Mutating a helical minibinder against inorganic diphosphatase

Target, inorganic diphosphatase from Eubacteriales: MSNERVIDACRLYCEENNLLHEYSVFLEQEEALQTGKQYLGKVINVTVDRPLGSHHPKHSDIVYPVNYGYCDEVFAADGEPQDVYILGIYEPISVFKGRVIAVIRRFDDVENKWVVCPDEYIFTKEEIAEATEFQERYFKTEILMQGDF

Starting binder: SEEIIKELEEKIEKIEKFIEFAEEQLEELEKRLRELKKEARKEGSEELEEKIEELELTIKQLKQAIAFLKQVKELYEDQLEEEKREYRRDNR

Predicted structure:
Amino acid sequence: MSNERVIDACRLYCEENNLLHEYSVFLEQEEALQTGKQYLGKVINVTVDRPLGSHHPKHSDIVYPVNYGYCDEVFAADGEPQDVYILGIYEPISVFKGRVIAVIRRFDDVENKWVVCPDEYIFTKEEIAEATEFQERYFKTEILMQGDF
Amino acid sequence: SEEIIKELEEKIEKIEKFIEFAEEQLEELEKRLRELKKEARKEGSEELEEKIEELELTIKQLKQAIAFLKQVKELYEDQLEEEKREYRRDNR
Repeated sequence: MSNERVIDACRLYCEENNLLHEYSVFLEQEEALQTGKQYLGKVINVTVDRPLGSHHPKHSDIVYPVNYGYCDEVFAADGEPQDVYILGIYEPISVFKGRVIAVIRRFDDVENKWVVCPDEYIFTKEEIAEATEFQERYFKTEILMQGDF
Repeated sequence: SEEIIKELEEKIEKIEKFIEFAEEQLEELEKRLRELKKEARKEGSEELEEKIEELELTIKQLKQAIAFLKQVKELYEDQLEEEKREYRRDNR
């Protein structure tokens, strides 16, 4: 079977079993996870557009218990900047420079979310899950850290 | 229900056979890649390097497809086990 035909067979299998959407999302997530893997342990610049204590623009019952923003040095699918949670800062801020400690995979989203903290800080997977549950509870997620790749 | 259990069992068998097929194709492609690399070492050419790059891309794509299908199989297996527990309790 030619190289192209085996890949076509995989796509056709997914089509016949109503899995094409899930397959497309999986492939996009695999690329995004590879980018996140490259950034684990690196220090990045984050712009905070959802400061600690602010309300979610579409779900006003959600109050951000952490600073949340984006890194425009990294682009996700469709050219949007990478969304980032900031842990370990207990006051509202507008900018932050921190170490990437985790990638939060969302199974039905084209973008992952990253987690940063001050360079000397250490957070467990459980602590990250608790800090981000306010928003991530609405998704099926997996938290990936340095040793999970 | 008993019908749902049978449907899940059929889905698991079908996807398992396709994964096996895909893994056999992957093994053949990896074998071909090793042979092309040996040929390129003897007499490297742009044509051979292009074939190697194309085959490496196909192998990567096939590995991704297999990983996805294994994830789907696990989902079906979890659903089957949950359905079997409910079925046994209802038929006591």

The site is a largely hydrophobic, helical surface of the target that includes Val6, Ile7, Cys10, Tyr13, Leu19, Tyr23 and Phe26. The 92-residue binder lays two helices against it. Every structure and binding outcome here is a computational prediction, not a measurement. Each design is compared with the parent sequence, meaning the best so far.

1. Problem: Is predicted binding preserved, improved or reduced following Q64K, A65L and F68T? Solution: Reduced. On the binder's second helix, Phe68 lies against the target's Cys14, Leu19, Glu22, Tyr23 and Phe26. Threonine keeps only Phe26, adding a hydrogen bond to Arg105, and the binder shifts. Lys64 pairs with target Glu30 and Leu65 reaches Phe26, but these gains may not repay the lost ring.

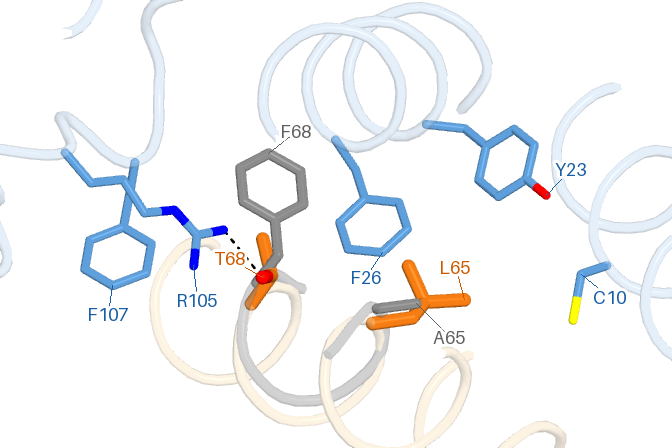
F68T and A65L near target Tyr23, Phe26 and Arg105, with the old binder overlaid on the new pose (old side chains gray, new orange, target blue). In every panel, a dashed line is a polar contact in that particular model; the text goes by what most predictions agree on, which may be fewer bonds.

2. Problem: Is A67P harmful or helpful? Solution: Very harmful, the prediction suggests. The binder's Ala67 rests on target Phe26, whereas the proline version cannot be placed reliably. Proline lacks the backbone NH that a helix needs, so it probably distorts the second helix.

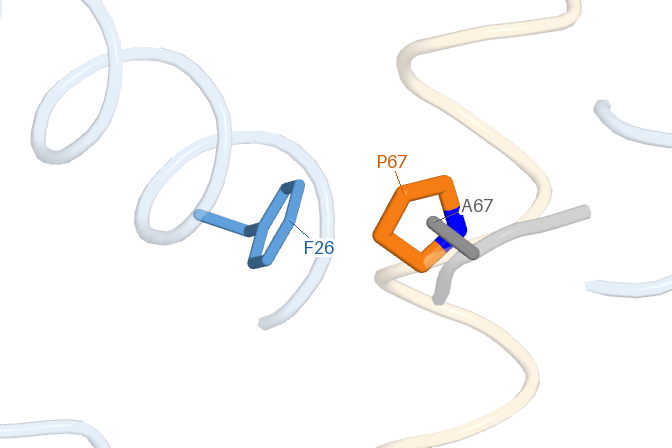
A67P beside target Phe26.

3. Problem: How is predicted binding affected by K14H, F18M, F21H and Y76F? Solution: Very negatively. No dependable binding arrangement emerges. In the parent's first helix, Lys14 hydrogen-bonds to target Asn17, Phe18 covers Ala9, Cys10 and Tyr13, and Phe21 meets Met1; the binder's Tyr76 only grazes Leu19. Replacing both phenylalanines plausibly weakens the hydrophobic face, though no mutation is tested alone.

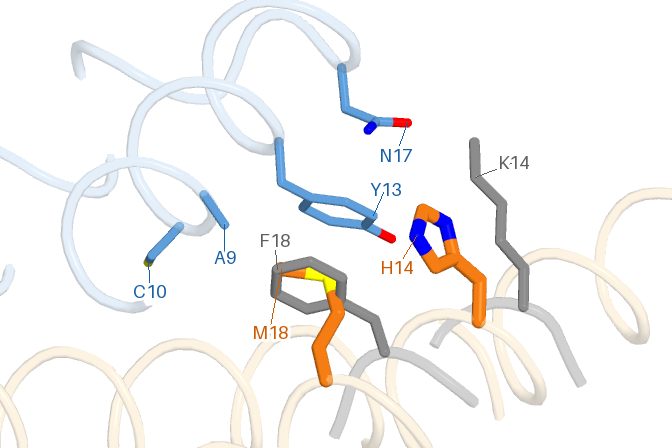
F18M and K14H near target Ala9, Cys10, Tyr13 and Asn17.

4. Problem: T58V, Q61W and L69F would impair recognition of the target. True? Solution: Not true; predicted recognition improves. Where the binder's Gln61 meets only target Ile7, tryptophan also covers Cys10, Tyr23 and Phe26. Position 69 trades target Tyr13 for Cys14, Glu22 and Tyr23, while Val58 stays on Asn3. The binder shifts, and its Lys11 forms a salt bridge with target Glu22. Broader aromatic packing likely helps, but the credit is shared. This becomes the parent sequence.

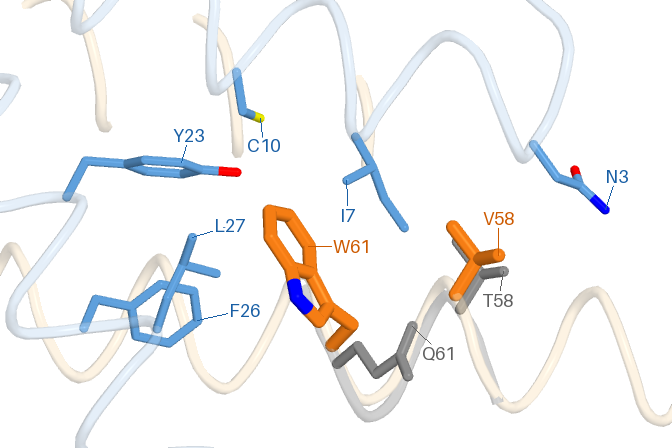
Q61W and T58V near target Asn3, Ile7, Cys10, Tyr23 and Phe26, with the old binder overlaid on the new pose.

5. Problem: Is predicted binding preserved, improved or reduced following A67Y? Solution: Improved. The binder's Ala67 now scarcely reaches target Phe107. Tyrosine lies against Phe107 and Glu142 and hydrogen-bonds to the latter. Its ring and hydroxyl appear to suit this partly aromatic, partly charged patch, and here the gain belongs to a single mutation. Tyr67 joins the parent sequence.

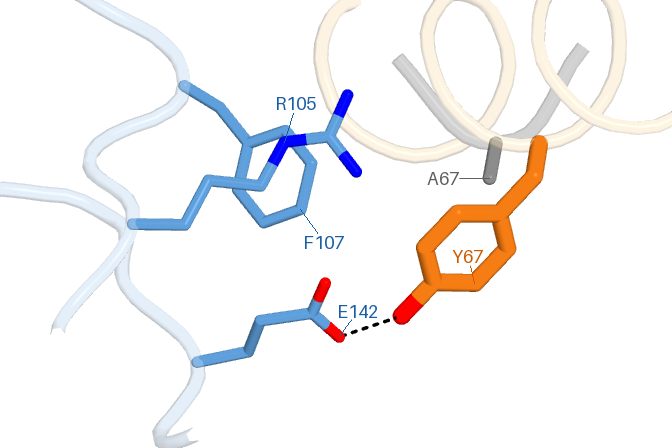
A67Y near target Arg105, Phe107 and Glu142.

6. Problem: Are F21Y, A65V and Y67M harmful or helpful? Solution: Harmful, apparently, in the model. The binder's Met67 retains target Phe107 but loses Glu142, having no hydroxyl to offer it. That is a likely cost, although position 21 also moves from target Ala9 to Tyr13. Val65, like alanine, touches Phe26.

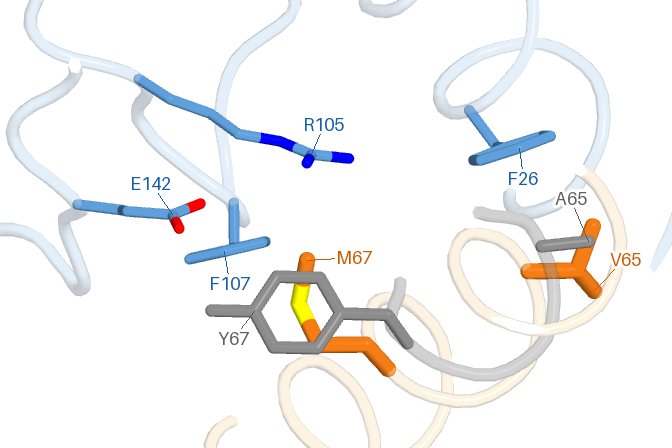
Y67M and A65V near target Phe26, Phe107 and Glu142.

7. Problem: How is predicted binding affected by K11Y, L62Y, Q64Y and Y76D? Solution: Very negatively. The binder's Tyr11 can hydrogen-bond to target Glu22, but gives up lysine's salt bridge and its bond to the Asn18 backbone. Asp76 loses tyrosine's hold on Glu22 and may be repelled by that acid. Tyr62 adds contact with target Cys10 and the Val6 backbone, and Tyr64 keeps glutamine's partners, so the losses around Glu22 are the likelier cause.

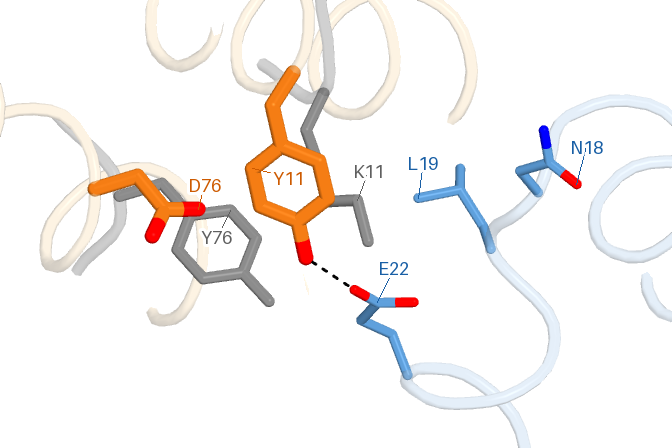
K11Y and Y76D near target Asn18, Leu19 and Glu22.

8. Problem: L55G, F68Y and F69P would impair recognition of the target. True? Solution: True, predicted recognition is severely impaired. The binder finds no trustworthy placement. In the parent, its Phe68 covers target Val25, Phe26 and Phe107, Phe69 covers Cys14, Glu22 and Tyr23, and Leu55 brushes Asn3. Glycine and proline both tend to destabilize helices, which could explain the result and leaves Tyr68 unjudged.

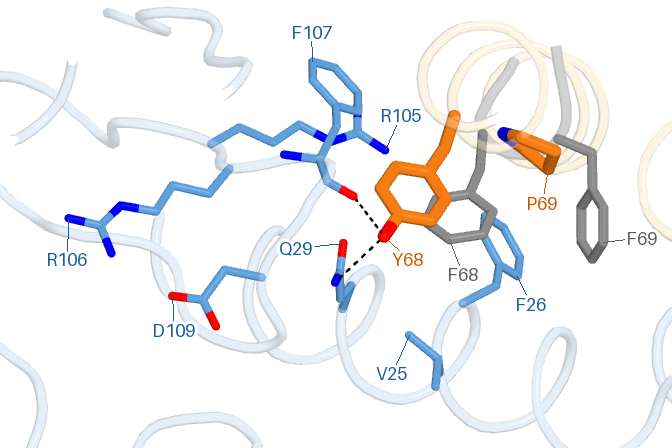
F68Y and F69P near target Val25, Phe26 and Phe107.

9. Problem: Is predicted binding preserved, improved or reduced following E28D, R32Q and F68W? Solution: Preserved. Binder positions 28 and 32 make no lasting target contact before or after. Trp68 covers the same target residues as phenylalanine, Val25, Phe26 and Phe107, suggesting room for a larger ring but little reward. The parent sequence stays.

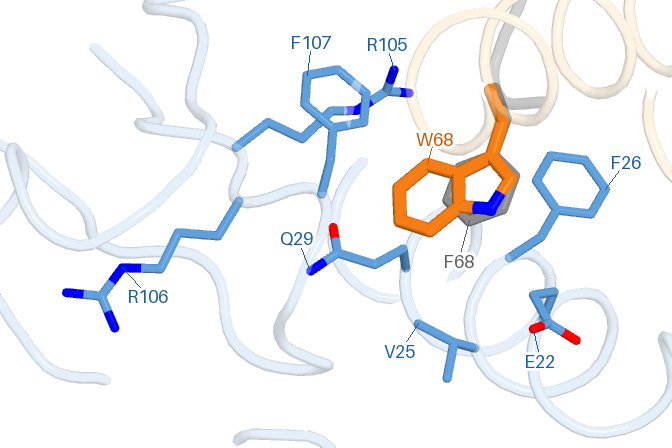
F68W near target Val25, Phe26 and Phe107.

10. Problem: Are E43T, W61K, Q64K and L75I harmful or helpful? Solution: Neither, apparently, as modelled. The binder's Lys61 keeps only Ile7 of tryptophan's target partners. However, Lys64 gains a salt bridge with target Glu30, and Ile75 adds Phe107 to its contacts with Asp108 and Lys140. Gains may offset losses, while binder loop position 43 remains uninvolved. None is carried forward.

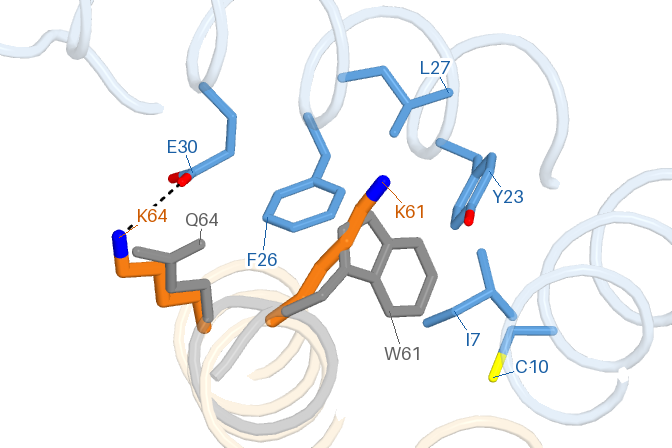
W61K and Q64K near target Ile7, Tyr23, Phe26 and Glu30.

11. Problem: How is predicted binding affected by F21D, R32L, W61Y and E74W? Solution: Very negatively. The binder's Asp21 loses phenylalanine's contact with target Ala9, and Trp74 cannot keep glutamate's salt bridge to Lys140. Tyr61 hydrogen-bonds to target Tyr23 but leaves Phe26, and Leu32 stays out of contact. The binder shifts, separating its Lys11 from target Glu22. Placing an acid on the hydrophobic face while losing salt bridges is plausibly costly.

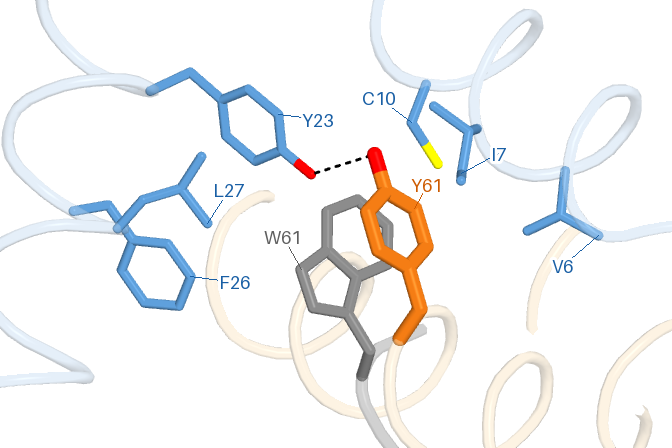
W61Y near target Val6, Ile7, Cys10, Tyr23 and Phe26.

12. Problem: K17M, L29F, W61V and A65F would impair recognition of the target. True? Solution: True, predicted recognition is greatly impaired. The binder's Val61 retains only target Ile7, while Phe65 trades Phe26 for Cys10, Arg11, Cys14 and Tyr23. Phe29 adds target Asn3, and Met17 loses a faint touch on Tyr13. The binder shifts and its Lys11 salt bridge breaks. Since design 10 tolerates losing Trp61, the bulk at position 65 is a reasonable suspect.

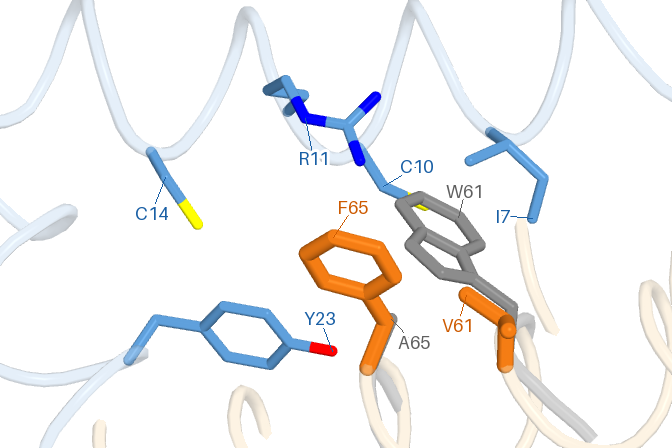
W61V and A65F near target Ile7, Cys10, Cys14 and Tyr23, with the old binder overlaid on the new pose.

13. Problem: Is predicted binding preserved, improved or reduced following K11Y, Q64N, V72F and E74S? Solution: Reduced. The binder's Tyr11 and Ser74 give up salt bridges to target Glu22 and Lys140, respectively. Asn64 gains a hydrogen bond to target Glu30, and Phe72 settles against Glu22 and Val25, but these seem not to replace the charge pairs.

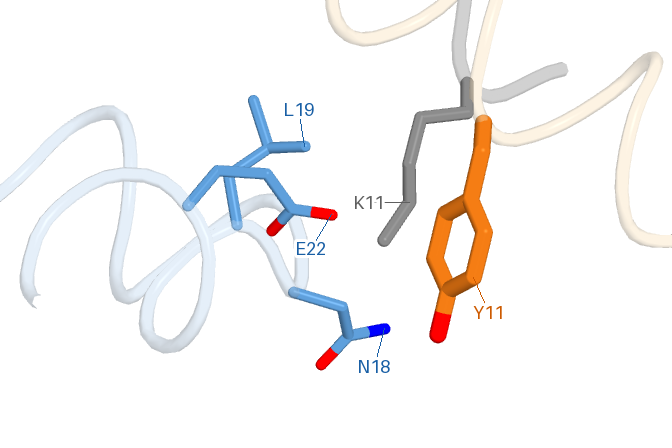
K11Y near target Asn18, Leu19 and Glu22.

14. Problem: Are E54S, L57R, Q64K and A65I harmful or helpful? Solution: Helpful, the prediction suggests. The binder's Ser54 hydrogen-bonds to target Asn3, which glutamate only skims. Lys64 adds the Glu30 salt bridge, Ile65 extends from target Phe26 to Tyr23, and position 57 still makes no steady contact. Lys64 also appears in designs 1 and 10 without an overall gain, so the combination takes the credit. This becomes the parent sequence.

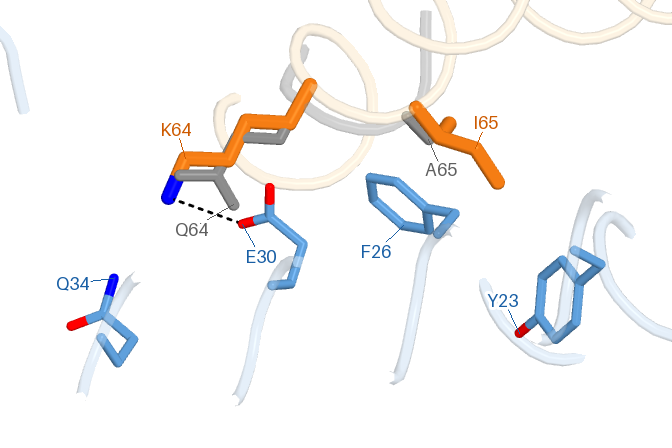
Q64K and A65I near target Tyr23, Phe26 and Glu30.

15. Problem: How is predicted binding affected by K17A, F21W, Y67K and Q71I? Solution: Very negatively. The binder's Lys67 pairs with target Glu142, but leaves Phe107 and sits near the like-charged Arg105. Trp21 keeps target Ala9 while losing Cys10 and Tyr13, Ile71 loses Lys140, and Ala17 no longer grazes Tyr13. The binder shifts, breaking its Lys11 salt bridge. Lost packing and charge repulsion may both contribute.

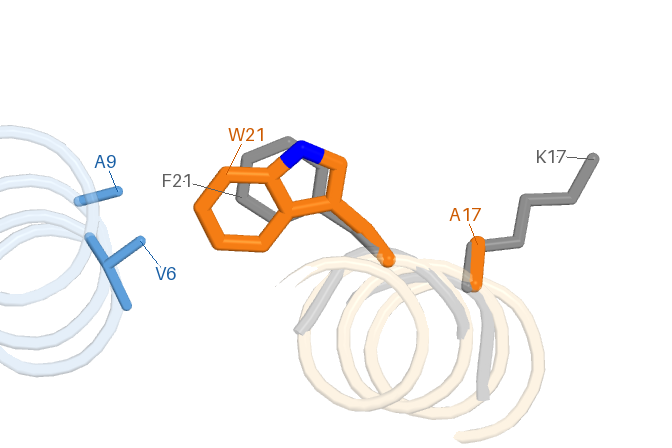
F21W and K17A near target Val6 and Ala9, with the old binder overlaid on the new pose.

Design 14 is the best overall, with a confidently modelled interface and far better predicted binding than the start. It carries E54S, L57R, T58V, Q61W, Q64K, A65I, A67Y and L69F.

Final binder: SEEIIKELEEKIEKIEKFIEFAEEQLEELEKRLRELKKEARKEGSEELEEKIESLERVIKWLKKIIYFFKQVKELYEDQLEEEKREYRRDNR

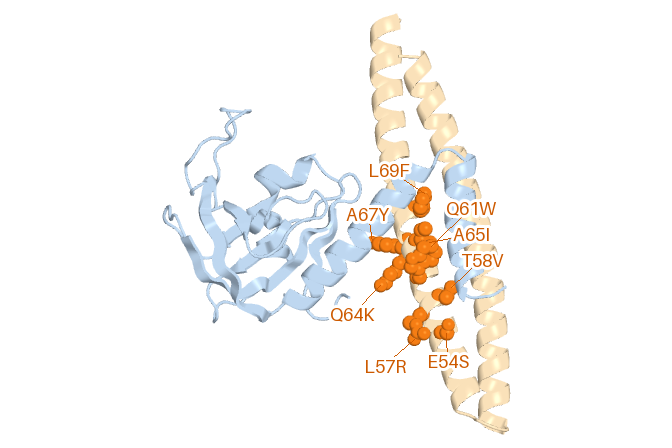
The whole final complex, target pale blue and binder pale orange, with side chains that differ from the start as orange spheres.

The predictions favor an aromatic center. The binder's Phe18 and Phe21 cover target Cys10 and Tyr13, while Trp61, Phe68 and Phe69 gather around Tyr23 and Phe26, with Ile65 among them. Position 68 also accepts tryptophan, and Trp61 can be lost when other contacts are gained. The clearest single preference is binder Tyr67, which offers a ring to target Phe107 and a hydroxyl to Glu142.

Around this center, the predictions favor complementary polar groups: binder Lys11 and Tyr76 at target Glu22, Lys64 at Glu30, Glu74 at Lys140 and Ser54 at Asn3. They disfavor proline in the second helix and, less certainly because the mutations come in groups, a small side chain at binder position 68, a large ring at 65, lysine at 67, acids at 21 or 76, and loss of the charge at 11 or 74.